# Side-chain requirements of a minibinder against a DUF2188 domain-containing protein

The target, a DUF2188 domain-containing protein from Azospirillum sp. TSO22-1, is represented by the sequence: MRPVGLPGGDKDGSLRTELAFFVVERSGGWLVRADGFVYGPYASFILALHGAVHEAQAAGDCGFASLVLVQSSGGQPYEAAWTYGRDPYPFADAP

The starting design is a 91-residue minibinder: SKKEREFLRSRQRLGNPKAFFSSLLAYFKTPEGYEKGKKIGEEWLEHFKKVDPELYEIIKEKFEDILEEFRENGPSEELMKKIEETIKEFQ

Here is the predicted structure of the unmutated complex.
């Protein structure tokens, strides 16, 4: 039996729409991107991260399967930094 | 995708005072979080100073009130409530 509560699943036949917020560095700042929308620029990674998590929390409260992905340097894979329903809110940056 | 775009279109794109004060909830839960929360808050203030100077003045006053409360009484349920009430004052 797989765990209950995974994003995108619902026993009633409804699926939550996934909404990912990406934290990426651009020259001179940090951006949060989601489905073609852009937030920022922010002066630092930590501000962009908090902004992204705040928006992802709001999206999750509205019914989305939301998460925050970060790219710590150009060309690297995205890593999950925060997932609605799995990670606590309010958010504290890990280490 | 249409549902995602409708949600994202409704959100503020420049600054979000709720994100600012929400970030403080995590750091100001412990005495050890004071310096990091203060530094992050100062970075938020510089951000708002650039993107919304009128809102910056309001946010600065609220942030300074929160710092003073922390310095006088430390982390507490009263401090957390003050931060949460501050979040609710913004749209």
């Amino acid at each position: 039996m797989r765990p209950v509560g995974l994003p995108g699943g619902d026993k009633d036949g409804s699926l939550r729409t996934e909404l990912a917020f990406f934290v990426v560095e651009r020259s001179g700042g940090w951006l949060v991107r989601a489905d073609g929308f852009v937030y920022g620029p922010y002066a630092s990674f930590i501000l962009a991260l908090h902004g992204a998590v705040h928006e992802a929390q709001a999206a999750g409260d509205c019914g989305f399967a939301s998460l925050v992905l970060v790219q710590s340097s150009g060309g690297q894979p995205y890593e999950a930094a925060w997932t609605y329903g799995r990670d606590p809110y309010p958010f504290a940056d890990a280490p | 995708s249409k549902k995602e775009r409708e949600f994202l279109r409704s959100r503020q794109r420049l600054g979000n005072p709720k994100a600012f004060f929400s970030s403080l909830l995590a750091y100001f839960k412990t005495p050890e979080g004071y310096e990091k929360g203060k530094k992050i808050g100062e970075e938020w203030l510089e951000h708002f100073k650039k993107v919304d100077p009128e809102l910056y003045e309001i946010i600065k006053e609220k942030f300074e009130d929160i710092l003073e409360e922390f310095r006088e009484n430390g982390p507490s349920e009263e401090l957390m409530k003050k931060i949460e009430e501050t979040i609710k004052e913004f749209q």

In the starting complex, helix 1 of the binder sets F7 and L8 on a largely hydrophobic patch that includes target L19, F21, F37, Y39 and F64. Helix 2 lies against target H50, H54 and the loop from Y89 to D93, while helix 3 meets target Y42, S44, I46, L47 and D93. All structures and effects on binding are a prediction model's estimates, presumably reasonable but not measured.

Each candidate derives from the best design so far, called the parent sequence. Residues belong to the binder unless marked as the target's.

## Around target Y42 and the hydrophobic strands

After N16→M and W44→V, predicted binding to the target is greatly reduced. In the parent sequence, the loop residue N16 grazes target H54 and E55, and W44 of helix 3 rests on target Y42 and L47. The candidate cannot be placed reliably on the target, so no new contacts explain the loss, and the effects of the two edits cannot be separated. Neither is kept.

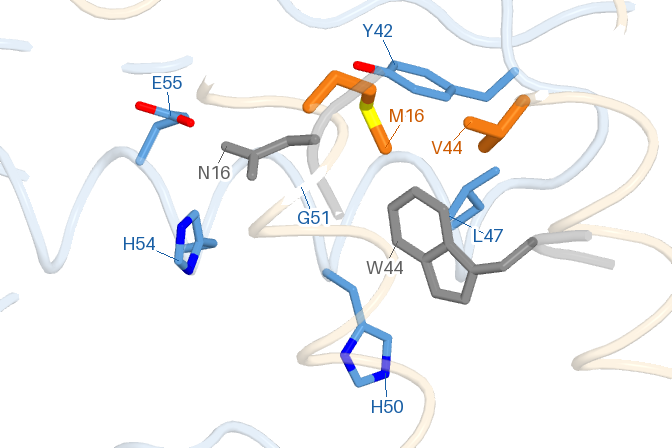
N16→M and W44→V, with old side chains in gray, new ones in orange, and target residues, including Y42, L47, H54 and E55, in blue. Here and below, any dashes link polar atoms that lie close in one sampled model; a bond that most other predictions lack is treated as absent in the text.

The L8→F candidate, built from the same parent sequence, is predicted to be the stronger binder. L8 in helix 1 contacts target L19, F21, A34, D35, F37 and Y39, of which F8 retains L19, A34, F37 and Y39. Meanwhile R11 replaces R5 and R9 against target F37, and H47 reaches target L47. Since F8 gains no partners, the benefit may lie in how a broad ring fits this partly aromatic surface. L8→F is carried forward.

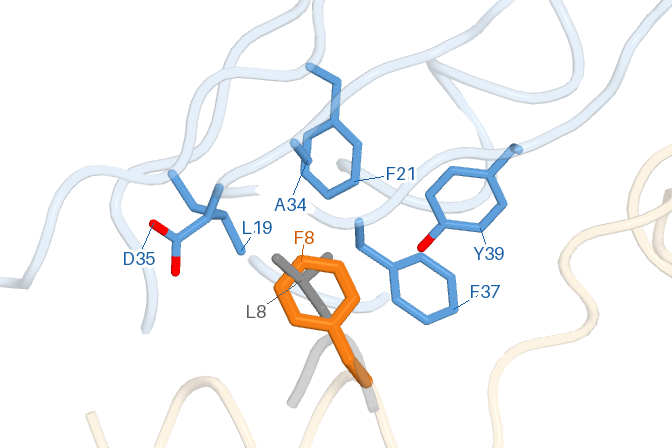
L8→F among target L19, F21, A34, D35, F37 and Y39.

## Helix 2 and the preceding loop

Per the model, Y27→S with K29→L probably impairs recognition of the target severely. Y27 in helix 2 hydrogen-bonds to target H50 and D93 and lies against target H50 and A92, whereas K29 only brushes target P90. The candidate has no dependable bound arrangement. Serine is probably too short to replace the tyrosine's interactions, although a contribution from K29→L cannot be excluded.

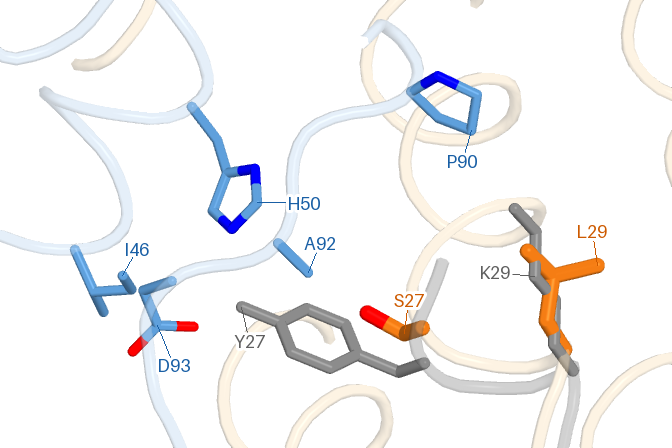
Y27→S and K29→L, laid onto the parent sequence's pose, with target H50, P90, A92 and D93.

N16→L alone appears to impair predicted binding severely. The loop residue exchanges its slight contact with target H54 and E55 for packing against target Y42, while R11 loses target F37 and Y39 and R13 loses target F37. A hydrophobic side chain may draw the loop out of position, a reading also compatible with the earlier methionine candidate.

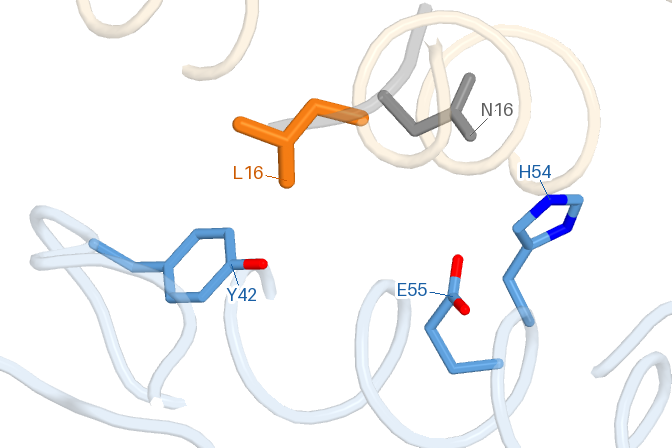
N16→L with target Y42, H54 and E55.

The computed affinity conferred by L25→F trails that of the parent sequence by a wide margin. Both side chains reach target P90 from helix 2, but with phenylalanine the neighbouring A26 loses target P90 and A92. The larger ring plausibly holds the helix away from the target loop, and leucine stays.

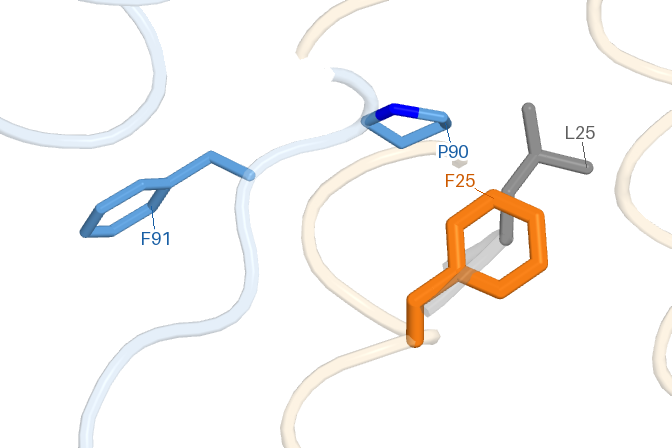
L25→F beside target P90 and F91.

## Helix 1 and the surface around target F64

Following F7→Y and F8→D, modelled binding is greatly reduced. Y7 keeps the contacts of F7 with target A58, A59, C62 and F64. D8, however, gives up target L19, A34, F37 and Y39 and merely skims target F64, and the salt bridge from R11 to target E55 disappears. A carboxylate facing a hydrophobic patch is the likelier cause, though neither edit is tested alone.

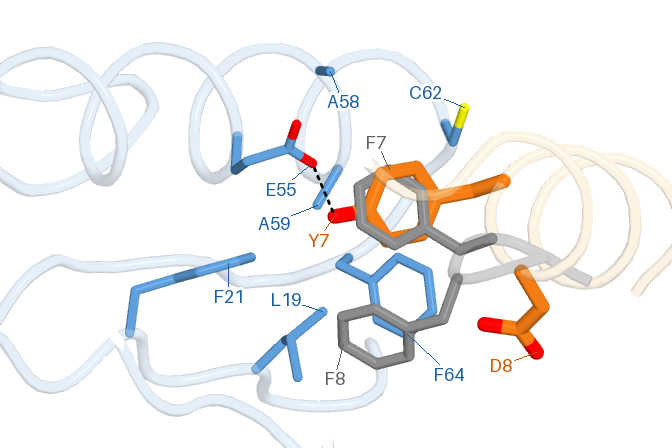
F7→Y and F8→D with target L19, F21, E55, A58, A59, C62 and F64.

The candidate carrying E4→M and W44→L is expected to be a far weaker binder than the parent sequence. Before the edits, E4 of helix 1 touches target F64 and sits near the like-charged target D35, and W44 covers target Y42 and L47. Afterwards the model settles on no trustworthy complex. The contacts do not reveal which edit is responsible, and both are discarded.

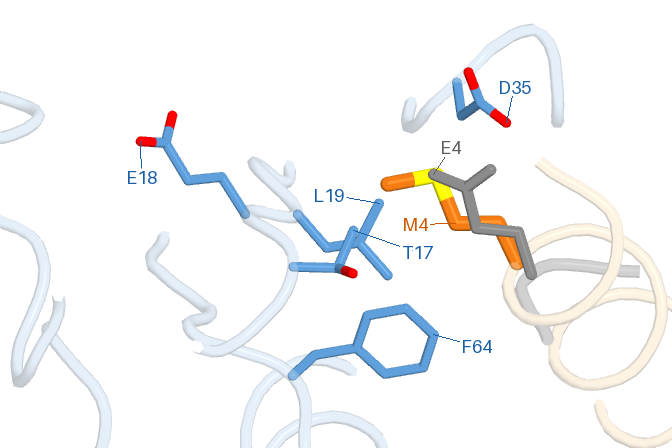
E4→M near target T17, L19, D35 and F64.

According to the model, E4→A probably leaves recognition of the target about as it was. Alanine keeps the contact with target F64 and removes the negative charge beside target D35. This suggests that the repulsion costs little, or that its relief is offset elsewhere. The parent sequence retains E4.

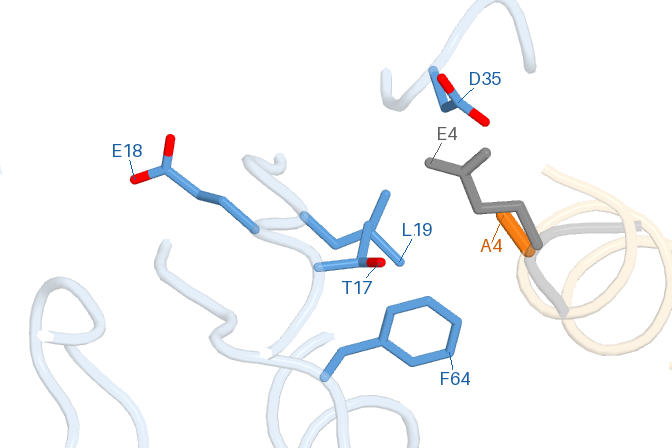
E4→A near target T17, L19, D35 and F64.

F7→I appears to weaken predicted binding sharply. F7 lies across target A58, A59, C62 and F64, whereas I7 makes no consistent contact. The binder shifts, and K3 and E4 both lose target F64. The shorter, β-branched isoleucine probably cannot cover the surface that a flat ring does, so helix 1 loses an anchor.

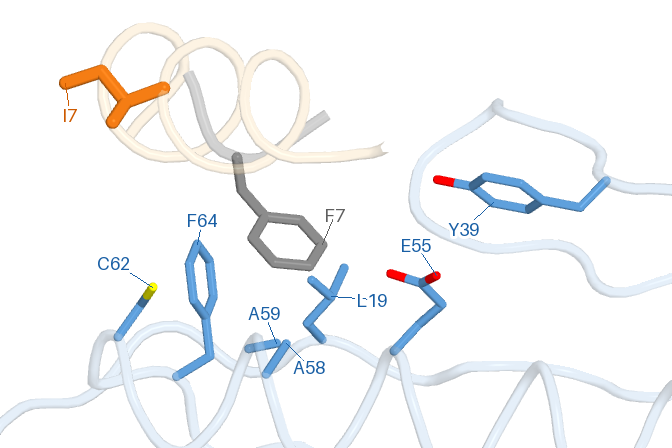
F7→I with target A58, A59, C62 and F64.

## Helix 2 beside target Y89 and P90

The affinity predicted for S22→F with A26→I falls far below that of the parent sequence. S22 only skirts target H54, Y89 and P90, while F22 packs against them, and I26 preserves the alanine's contacts with target P90 and A92. Elsewhere, R11 loses target F37 and H47 loses target L47. Added bulk on helix 2 may disturb the seating of the whole binder even as local contact grows.

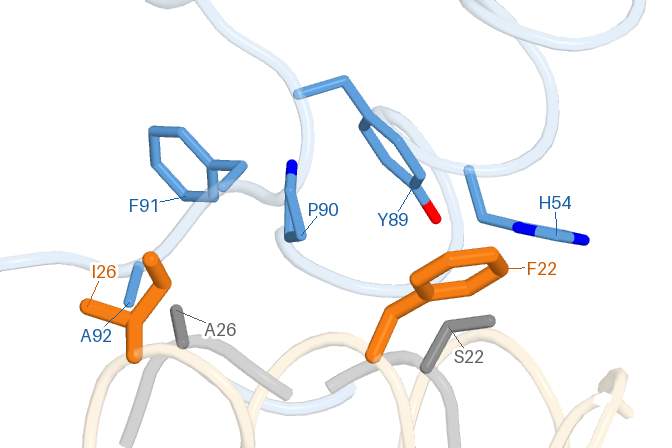
S22→F and A26→I against target H54, Y89, P90, F91 and A92.

With G15→M and S22→V, computed binding is greatly reduced. M15 turns the loop's marginal contact with target Y42 into packing, and V22 does likewise at target Y89 and P90. Yet R11 loses target F37 and Y39, and R13 loses target F37, just as with N16→L. The recurrence hints that a hydrophobic residue reaching for target Y42 displaces the loop, although the valine may also contribute.

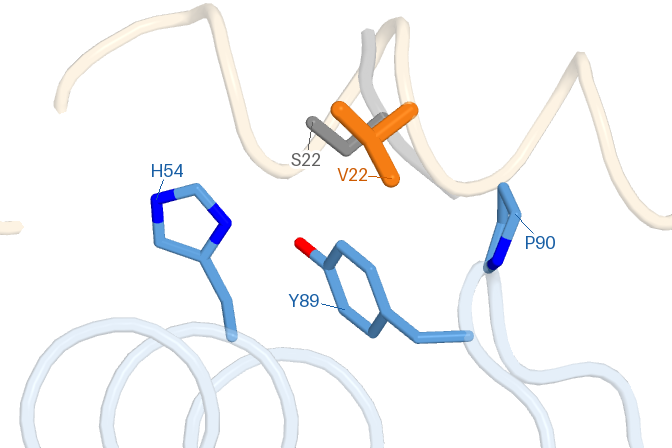
S22→V beside target H54, Y89 and P90.

## The flanking contacts of helices 1 and 3

Built from the parent sequence, the candidate with E4→P and W44→M is predicted to be a far stronger binder. P4 packs against target D35 and F64 without the glutamate's charge, while M44 gives up the tryptophan's contact with target Y42 and scarcely reaches target L47. F20 now meets target L47, F8 gains target F21, and K2 replaces K3 on target F64.

Proline is often well accommodated at the start of a helix, and a flexible methionine may let F20 approach the target. Neither charge removal nor a smaller residue 44 seems sufficient, since E4→A is neutral and the candidates containing V44 or L44 fare badly. The gain can be assigned only to the pair, and both edits enter the parent sequence.

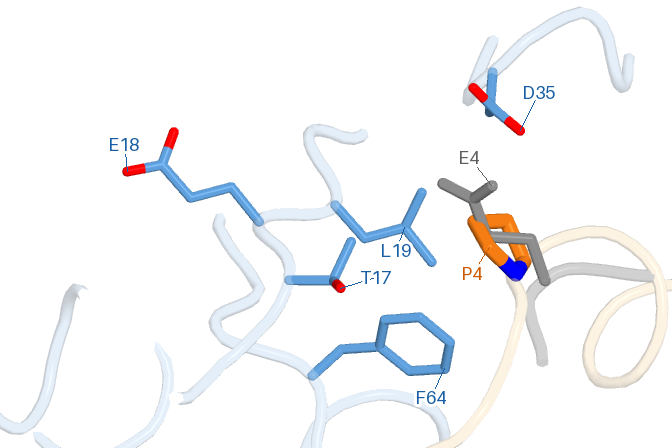
E4→P near target T17, L19, D35 and F64.

## Around target H50, D93 and S44

Per the model, K3→Y with Y27→N probably impairs recognition of the target severely. K3, just before helix 1, has only a glancing contact with target F64. Y27 hydrogen-bonds to target H50 and D93, now including the backbone of the latter. No reliable complex emerges for the candidate. Asparagine can form hydrogen bonds but lacks the reach and ring of tyrosine, making Y27→N the more plausible cause.

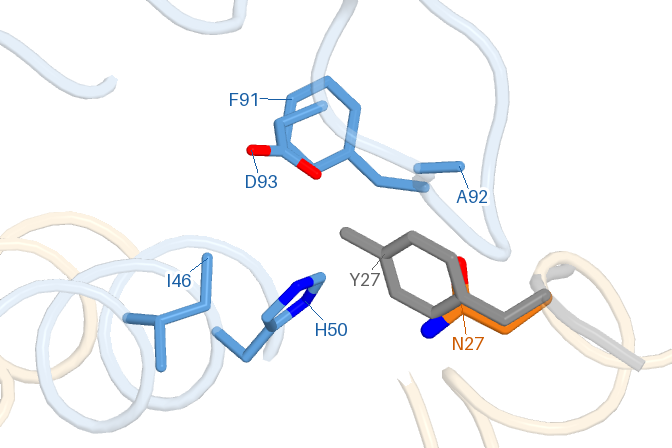
Y27→N, laid onto the parent sequence's pose, with target I46, H50, A92 and D93.

Y27→W with I40→V appears to reduce modelled binding drastically. Tryptophan is aromatic but bulkier than tyrosine and lacks its hydroxyl, while valine shortens the helix 3 side chain that rests on target I46. The candidate's placement is uncertain. Every replacement of Y27 accompanies a large loss, which suggests a specific need for tyrosine, though each comes with a second edit.

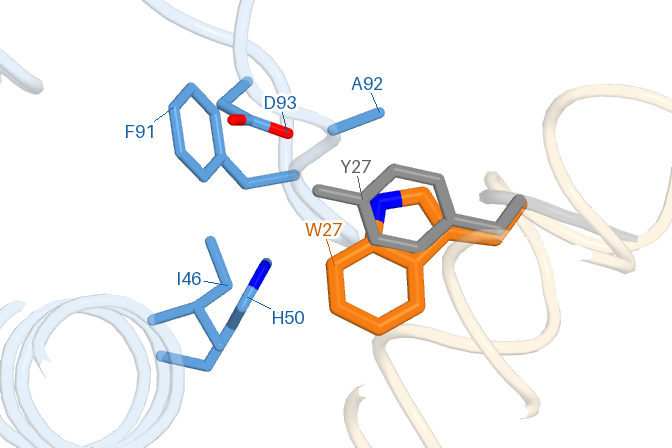
Y27→W, laid onto the parent sequence's pose, with target I46, H50, A92 and D93.

The expected affinity conferred by K36→L lags far behind that of the parent sequence. K36 in helix 3 forms a salt bridge with target D93, which leucine cannot supply, and the model finds no convincing way to dock the candidate. As this edit stands alone, the lysine's charge is likely to matter.

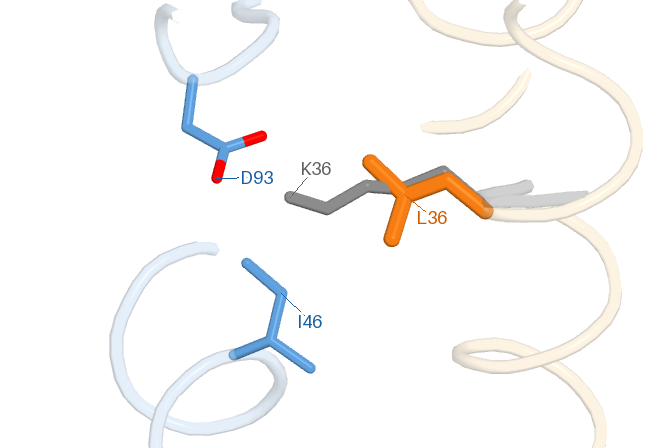
K36→L, laid onto the parent sequence's pose, with target I46 and D93.

Predicted binding after A26→K is greatly reduced. A26 fits against target P90, F91 and A92, and with lysine the binder has no well-defined position. There is probably too little room for a long, charged side chain where helix 2 meets this nonpolar stretch.

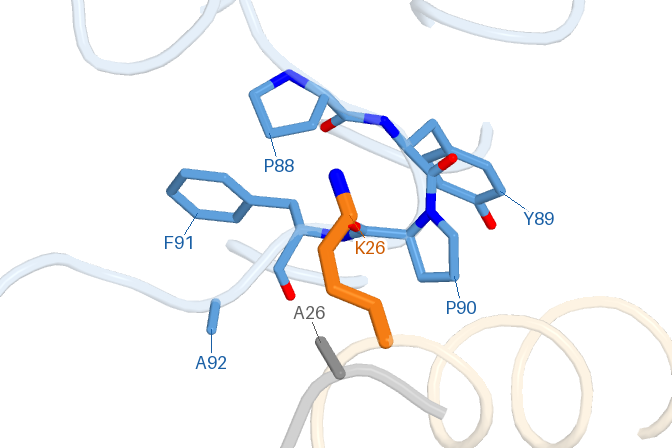
A26→K, laid onto the parent sequence's pose, with target P88 through A92.

The candidate with K18→S and E43→R is computed to be a far weaker binder than the parent sequence. K18 in helix 2 hardly reaches target H54, but E43 in helix 3 hydrogen-bonds to target S44 and lies against target L47. The edited binder cannot be positioned with confidence. Replacing a hydrogen-bond acceptor with a longer, positive donor is a reasonable explanation, although K18→S is not ruled out.

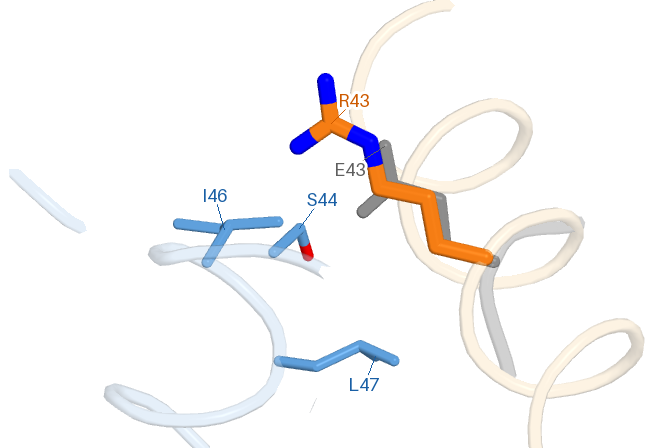
E43→R, laid onto the parent sequence's pose, with target S44, I46 and L47.

## The interface as a whole

The best design carries E4→P, L8→F and W44→M. Its interface is modelled with confidence, and it is predicted to bind far better than the starting design.

Its sequence is: SKKPREFFRSRQRLGNPKAFFSSLLAYFKTPEGYEKGKKIGEEMLEHFKKVDPELYEIIKEKFEDILEEFRENGPSEELMKKIEETIKEFQ

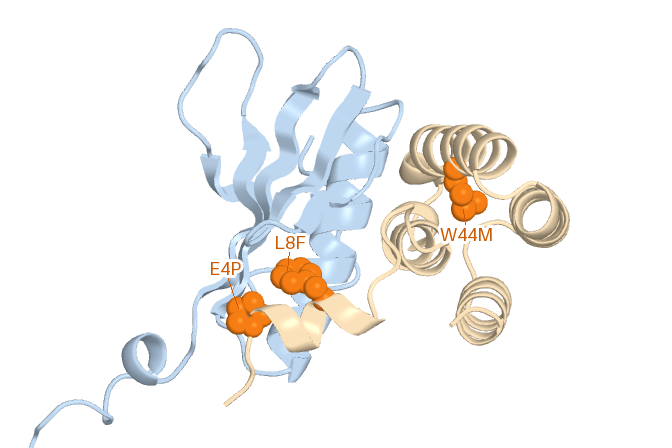
The final complex, with the target in pale blue, the binder in pale orange, and side chains that differ from the start as orange spheres.

The predictions favor aromatic anchors on helix 1, with F7 against target A58, A59, C62 and F64, and F8 on the strand surface of target L19, F21, F37 and Y39. They also favor keeping the polar contacts of Y27 with target H50 and D93, K36 with target D93, E43 with target S44, and R11 with target E55, although only K36 is tested in isolation. Along the target loop around P90, they prefer a small residue at position 26, leucine over phenylalanine at 25, and probably serine at 22. Proline at 4 and methionine at 44 are favored as a pair.

The changes to avoid, on the same predictions, are added bulk on the contact face of helix 2, loss of the ring at position 7 and a hydrophobic residue at 16. With less certainty, the same holds for a hydrophobic residue at 15, a negative charge at 8, and valine or leucine at 44.